# Binder edits at the surface of a 5-formyltetrahydrofolate cyclo-ligase

The surface covered by the binder combines an N-terminal helix rich in polar and charged side chains with several loops that display aromatic rings. It belongs to the target, 5-formyltetrahydrofolate cyclo-ligase from Filifactor, and the binder is a 63-residue miniprotein with four helices. Every structure and binding outcome described here comes from computation rather than measurement.

Target sequence: MTKKEFRQFAIKKRNSLSSEERISFSNQILQHLINSEIYQDSKKIFMYLSFQSEVDTFQLLSRALQDNKEVYAPITLPDEKKLLCGRVEDPDRDLEKDFYGILSPILQDNNIASPTDIDFVIVPGAAFDIHGYRMGYGGGYYDCFLPTLSKNAKIVALAFEEQIYPDIPKENHDIKMQYIVTEKRFLIL

Starting binder sequence: MTLEELARKFLEAHRQPGQKKKAAKYFEKLMEMADAEEIREAFRKVDPDIPEEDLEKLNNYFR

Predicted complex (target, then binder):
Amino acid sequence: MTKKEFRQFAIKKRNSLSSEERISFSNQILQHLINSEIYQDSKKIFMYLSFQSEVDTFQLLSRALQDNKEVYAPITLPDEKKLLCGRVEDPDRDLEKDFYGILSPILQDNNIASPTDIDFVIVPGAAFDIHGYRMGYGGGYYDCFLPTLSKNAKIVALAFEEQIYPDIPKENHDIKMQYIVTEKRFLIL
Amino acid sequence: MTLEELARKFLEAHRQPGQKKKAAKYFEKLMEMADAEEIREAFRKVDPDIPEEDLEKLNNYFR
């Protein structure tokens, strides 16, 4: 099975979860994460804004703001294959929807942090393995972004348990997840 | 259903008030079938007048 075929299989499998399962599992993942020392010690969080069948992150966004964390979300720069860290202080004011309905921070000159300032990164993916490798959606943005973090940053994946595989296709230079949080467990890798 | 047929159905539903759930379902199928560049090319074939800016926003999904 090619990398592309595996990705398509994994996305289809995740899409088969019911809405009720996704909501319930996302809430369980949230509880595992917010009760963890790595979340409680974090100050500057970079997190994806969930779409479709991804683990939901909007309750985490609300909770992180209540906990007085600095929250950043991705702004894509397609010409450079780059993610900017856009500040989110008020989701109603600071976010915009694109043509497809995905939310991202409104780009402003004064609302961008350096990746080296981020201490806690929440990463999406189509599939993960028990060794910490991640398969993204094929754009390569996180693969380019993760190496730009400081060495002290915590790299955390949120995933449904069915997205965890014994092994996935991988590249030699891929950055491993340090933690994977599912509805069933908190993997330390 | 071909990638171009799905792309057409997504655009038709997306442009109709009250069909957001239908549009989201077609987009989910597009994501299952193809990568970002394949989806962009399908949109270009179905509607050559789509602004490139809107096609580039696919990167928000395929990040």

In the starting model, binder helices 1, 2 and 4 gather around the target's Phe99 and Tyr100. Helices 2 and 3 meet the target's N-terminal helix, and the binder's tail lies along target residues Tyr137 to Tyr142. Each step makes two edits to the working design, the best binder so far, and is compared with it.

## Polar contacts and the Tyr100 cluster

Step 1 introduces Glu38→Ile and Asn60→Gln, and the variant is predicted to bind worse. In the working design, Glu38 forms a salt bridge with target Lys4, while Asn60 hydrogen-bonds to target Thr76 and Asp98. Isoleucine cannot pair with a charge, and glutamine may overreach the hydrogen-bond partners. The variant has no reliable modelled pose, so both explanations are inferences.

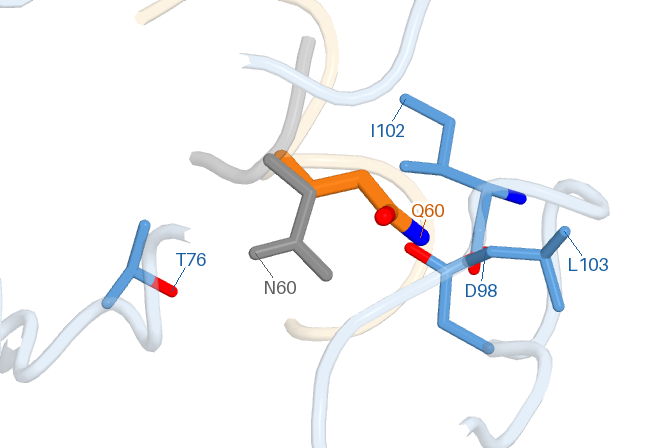
Asn60→Gln, overlaid on the earlier design's pose near target Thr76, Asp98 and Ile102, with the old side chain in gray, the new one in orange and target residues in blue. These views use one predicted model apiece and draw its polar contacts as dashes; some don't hold up in repeat predictions, and the text doesn't count them.

With Phe27→Tyr and Asp35→Ser, step 2 is predicted to bind far worse. Phe27 in helix 2 rests against target Phe51 and Tyr100, whereas Asp35, in the following loop, only grazes target Lys4. An added hydroxyl may suit the aromatic cluster poorly, and serine removes a favorable charge, but the variant's placement is too uncertain to confirm either idea.

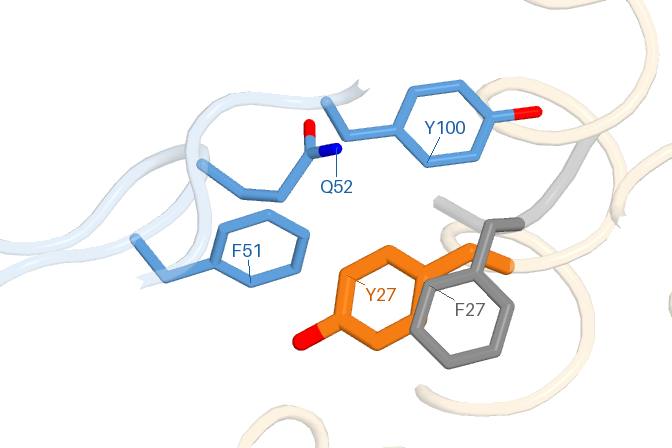
Phe27→Tyr beside target Phe51, Gln52 and Tyr100.

Step 3 pairs Glu28→Ser with Leu58→Ile and is predicted to bind worse. Ser28 trades packing on target Asn15 for hydrogen bonds to Asn15 and Gln52, and Ile58 still touches target Tyr100. These contacts do not explain the decline, and the starting design stays in place.

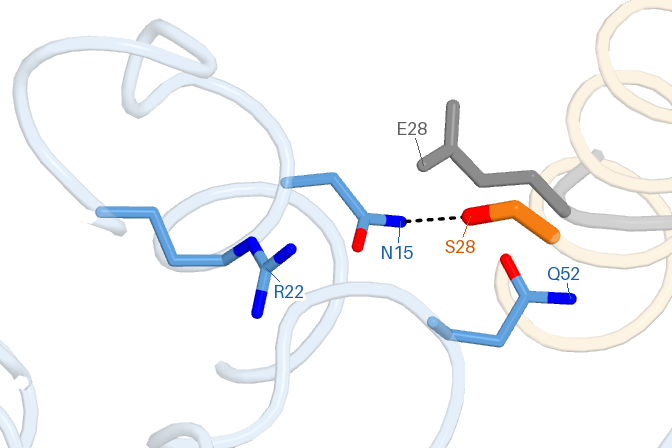
Glu28→Ser with target Asn15, Arg22 and Gln52.

## Helix 4 and the target's loops

Step 4 makes Asp54→Ile and Asn59→His, giving a design that is predicted to bind better. Ile54 keeps the packing on target Phe99 and the backbone hydrogen bond to Tyr100, and it now packs on Tyr100 too. His59 gives up a hydrogen bond to target Tyr141 but spreads its ring across Thr76, Pro78 and Tyr141. Nearby, binder Tyr61 gains hydrogen bonds to target Asp98 and the Gly101 backbone, while binder Lys57 leaves Asp98.

Broader packing against ring-shaped side chains plausibly accounts for the gain, though neither edit is tested alone. Both enter the working design.

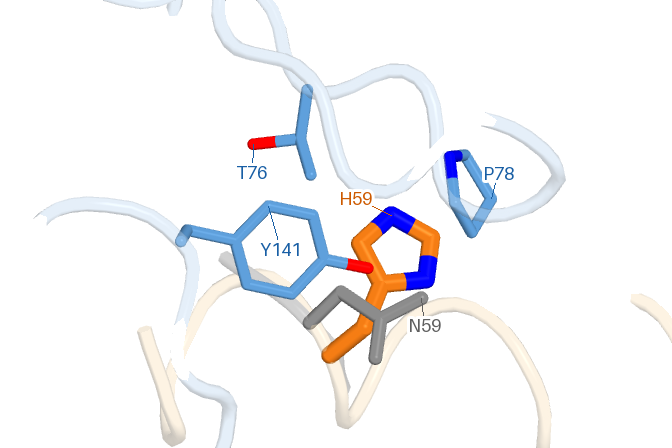
Asn59→His among target Thr76, Pro78 and Tyr141.

## The target's N-terminal helix and Phe99

Binding is predicted to be worse in step 5, after Glu28→Arg and Glu32→Pro. Arg28 still packs on target Asn15 and Gln52 but loses the salt bridge that Glu28 makes with target Arg22 in the working design. Pro32 touches target Gln8 and Ile11 in place of Lys12 and Asn15, forfeiting a hydrogen bond, and may distort helix 2. Binder Tyr61 also loses its contacts with target Asp98 and Tyr100.

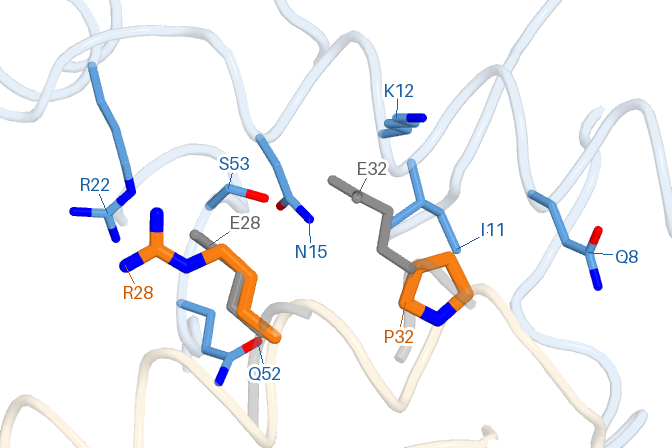
Glu32→Pro and Glu28→Arg near target Gln8, Ile11, Lys12, Asn15, Arg22 and Gln52.

Leu11→Ile and Asp35→Gln make up step 6, which is predicted to bind far worse. Leu11 in helix 1 packs on target Phe99, and Asp35 now has a salt bridge to target Lys4. No dependable pose emerges for the variant. Both substitutions tried at position 35 remove its charge and fare poorly, which suggests that the acid helps, although each comes with a second edit.

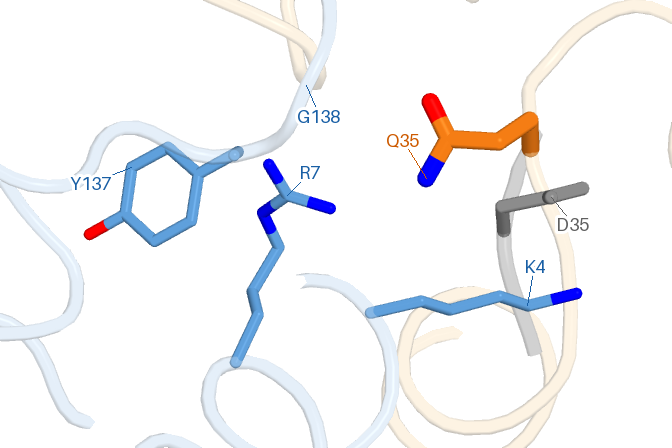
Asp35→Gln near target Lys4, Arg7, Tyr137 and Gly138.

## The binder's tail and the aromatic patch

Step 7 applies Phe10→Leu and Arg63→Lys, and the result is predicted to bind worse. The smaller Leu10 retains target Phe99 but no longer reaches Tyr100. Lys63 stays against target Tyr141 and Tyr142 and touches Leu83 instead of Tyr48, but it loses the salt bridge to target Glu54 and the backbone hydrogen bonds to Tyr141 and Tyr142. Positive charge alone seems unable to reproduce the contacts of arginine, with its longer reach and flat guanidinium group.

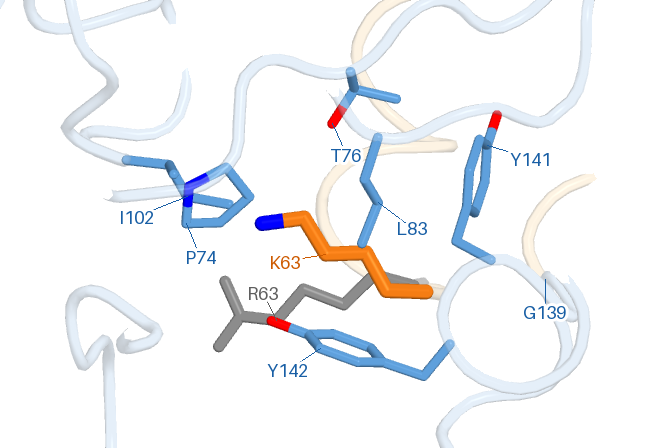
Arg63→Lys with target Thr76, Leu83, Gly139, Tyr141 and Tyr142.

In step 8, Ile54→Leu and Leu55→Ile swap two neighbors in helix 4, and the design is predicted to bind far worse. Ile54 lies on target Phe99 and Tyr100, while Leu55 only brushes Tyr100. The composition is unchanged, so side-chain branching probably matters, either at the interface or within the binder. The variant cannot be placed well enough to say which.

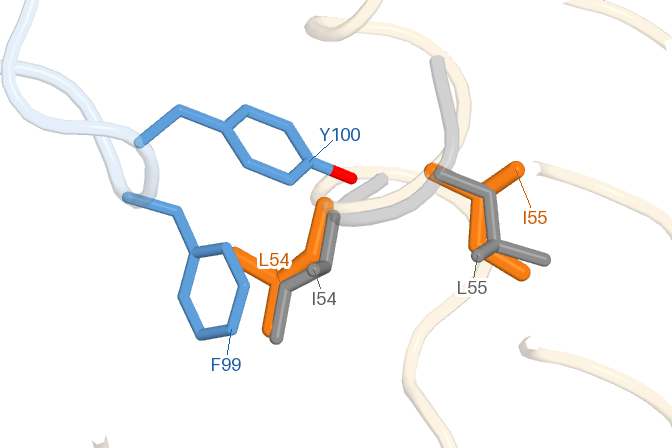
Ile54→Leu and Leu55→Ile beside target Phe99 and Tyr100.

Step 9, Leu55→Arg with Tyr61→Met, is also predicted to bind far worse. Tyr61 packs among target Phe51, Asp98, Tyr100 and Ile102, with hydrogen bonds to Asp98 and the backbone of Gly101 and Ile102. Flexible methionine may fit this site poorly, or arginine may disrupt packing around position 55, at the margin of target Tyr100. The variant's own contacts remain unresolved.

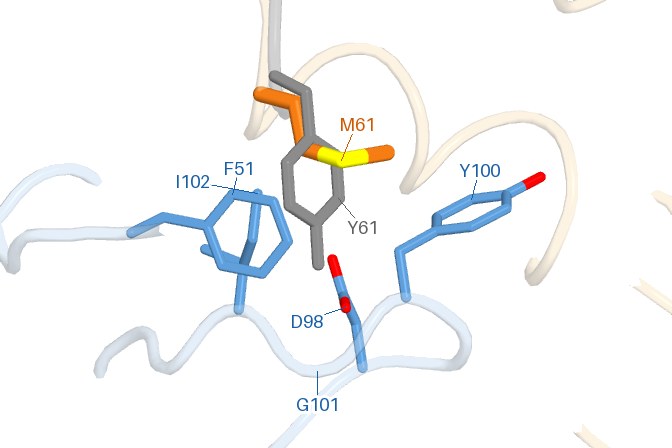
Tyr61→Met among target Phe51, Asp98, Tyr100, Gly101 and Ile102.

## Helix 2 and its neighbors

The edits of step 10, Phe27→Met and Glu38→Leu, yield a variant predicted to bind far worse. They remove a ring from beside target Tyr100 and an acid from beside target Lys4. Either loss could be responsible, and the model offers no trustworthy arrangement to distinguish them.

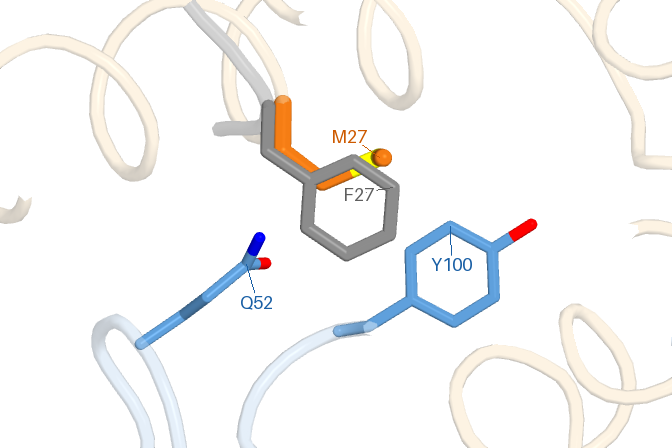
Phe27→Met near target Gln52 and Tyr100.

For Met33→Pro and Ala34→Val in step 11, the predicted binding is far worse. Met33, at the end of helix 2, hydrogen-bonds to target Gln8 through its backbone, and Ala34 makes only glancing contact with the same residue. Proline and valine both restrict the backbone and may reshape this turn, although no convincing pose is available to show it.

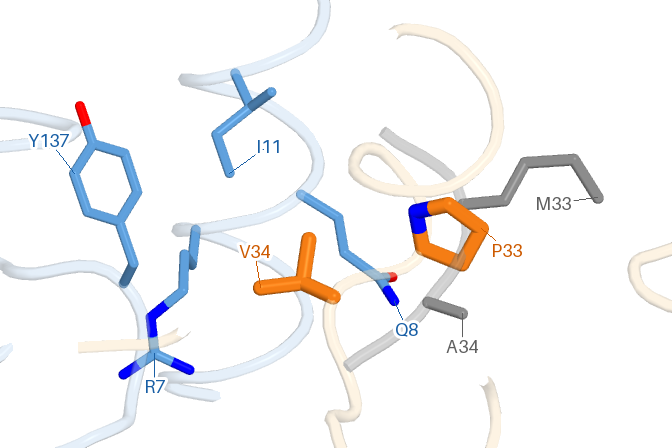
Met33→Pro and Ala34→Val, overlaid on the earlier design's pose near target Arg7, Gln8, Ile11 and Tyr137.

Step 12 brings Ala24→Gln and Lys57→Gln and is predicted to bind better. Ala24 has no consistent target contact in the working design, and Gln24 only skims target Phe51, Gln52 and Tyr100. Gln57 keeps the packing on target Tyr100, adds packing on Asp98 and hydrogen-bonds to the Phe99 backbone, a role that suits a neutral amide.

Elsewhere, binder His59 gains a hydrogen bond to target Tyr141, binder Tyr61 exchanges target Asp98 for Tyr137, and binder Ile54 stops packing on Tyr100. The effect cannot be assigned to one edit, and both are carried forward.

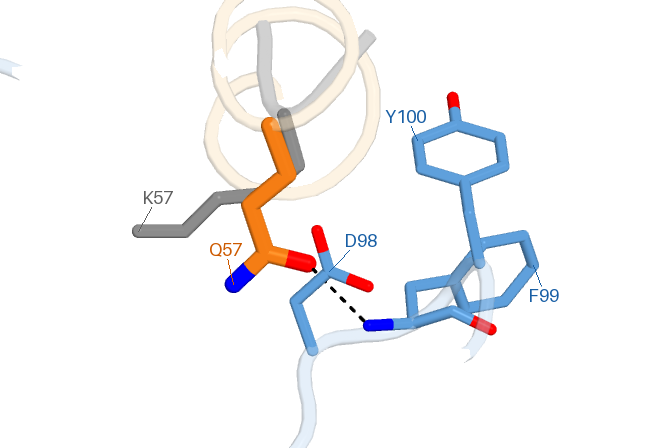
Lys57→Gln along target Asp98, Phe99 and Tyr100.

## Around Phe51, Tyr100 and Tyr137

Step 13 combines Phe27→Glu and Leu58→Phe in a design predicted to bind far worse. Both original residues pack on target Tyr100, and Phe27 also meets target Phe51. Glutamate would put a charge among these rings, and a larger residue at 58 may crowd them, but the variant does not settle into a credible pose. Tyrosine, methionine and glutamate at position 27 all accompany large losses, pointing to a preference for a nonpolar ring.

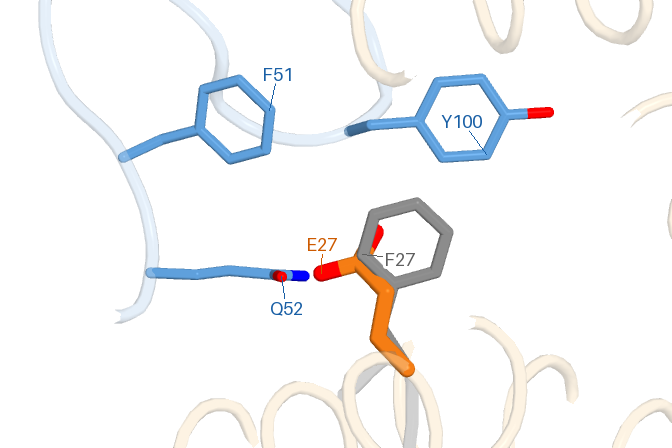
Phe27→Glu beside target Phe51, Gln52 and Tyr100.

After Glu28→Lys and Phe62→Tyr, step 14 is predicted to bind far worse. Glu28 packs on target Asn15, while Phe62 in the tail rests on target Tyr137 and shares a backbone hydrogen bond with Gly139. Lysine reverses a charge near the target's basic N-terminal helix, and the new hydroxyl may lack room. With the variant's pose undetermined, both reasons are tentative.

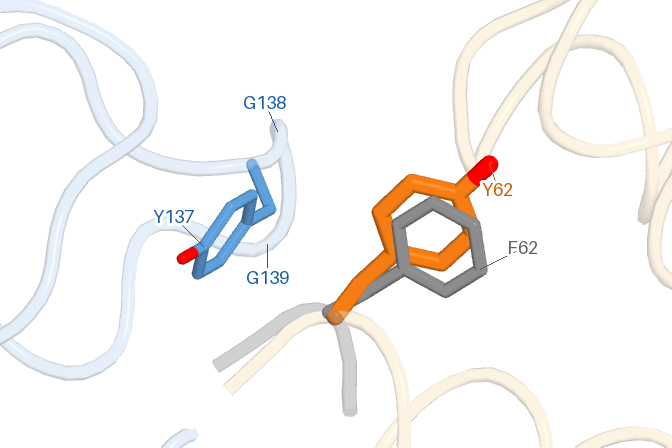
Phe62→Tyr next to target Tyr137, Gly138 and Gly139.

Step 15 introduces His14→Lys and Tyr61→Val, and the variant is predicted to bind far better. Like histidine, Lys14 packs on target Phe99 and hydrogen-bonds to its backbone. Val61 keeps target Phe51 and Ile102 and touches Tyr100 in place of Tyr137, while binder Arg63 loses its backbone hydrogen bond to target Tyr142.

A compact, branched side chain may fit this hydrophobic site more easily than tyrosine or the longer methionine of step 9. The modest contact changes do not explain the size of the gain, however, and Lys14 may contribute. Both edits are kept.

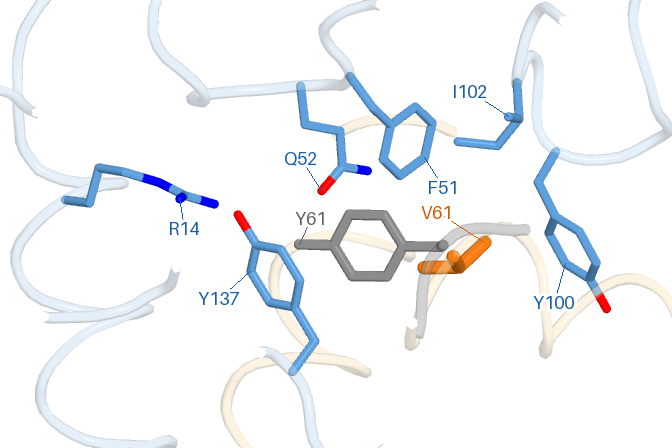
Tyr61→Val among target Phe51, Tyr100, Ile102 and Tyr137.

## What the predictions favor at this surface

The design from step 15 is the best overall. It has a confidently modelled interface and is predicted to bind far better than the start. It carries His14→Lys, Ala24→Gln, Asp54→Ile, Lys57→Gln, Asn59→His and Tyr61→Val.

Final binder sequence: MTLEELARKFLEAKRQPGQKKKAQKYFEKLMEMADAEEIREAFRKVDPDIPEEILEQLHNVFR

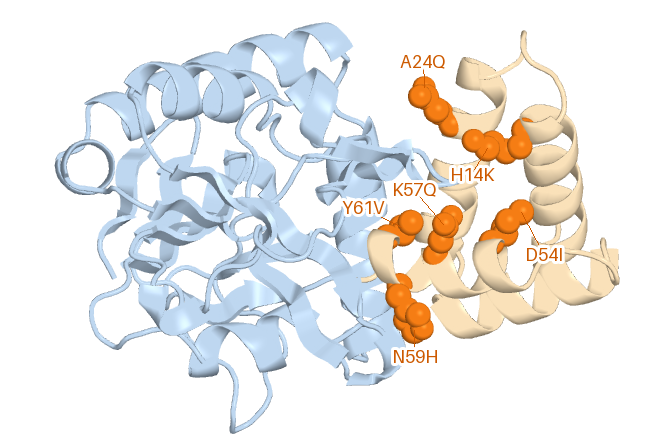
The final complex, with the target in pale blue, the binder in pale orange and side chains that differ from the start as orange spheres.

The predictions favor nonpolar packing around the target's Phe51, Phe99, Tyr100 and Ile102. The binder supplies it with phenylalanines at 10, 27 and 43, leucines at 11 and 58, isoleucine at 54 and a small valine at 61. At the rim, binder Lys14 and Gln57 hydrogen-bond to the target's Phe99 backbone, and binder Asn60 bonds to target Thr76 and Asp98.

Toward the tail, the favored binder residues are His59 against target Pro78 and Tyr141, Phe62 against target Tyr137, and Arg63 linking target Glu54 with Tyr141 and Tyr142. Along the target's N-terminal helix, the models favor binder acids, at 35 and 38 for Lys4 and at 28 and 32 near Asn15 and Lys12.

Because edits come in pairs, each individual preference is an inference. The predictions argue against removing or reversing those acids, placing proline near the end of helix 2, adding hydroxyls to binder Phe27 or Phe62, and treating leucine and isoleucine, or arginine and lysine, as interchangeable.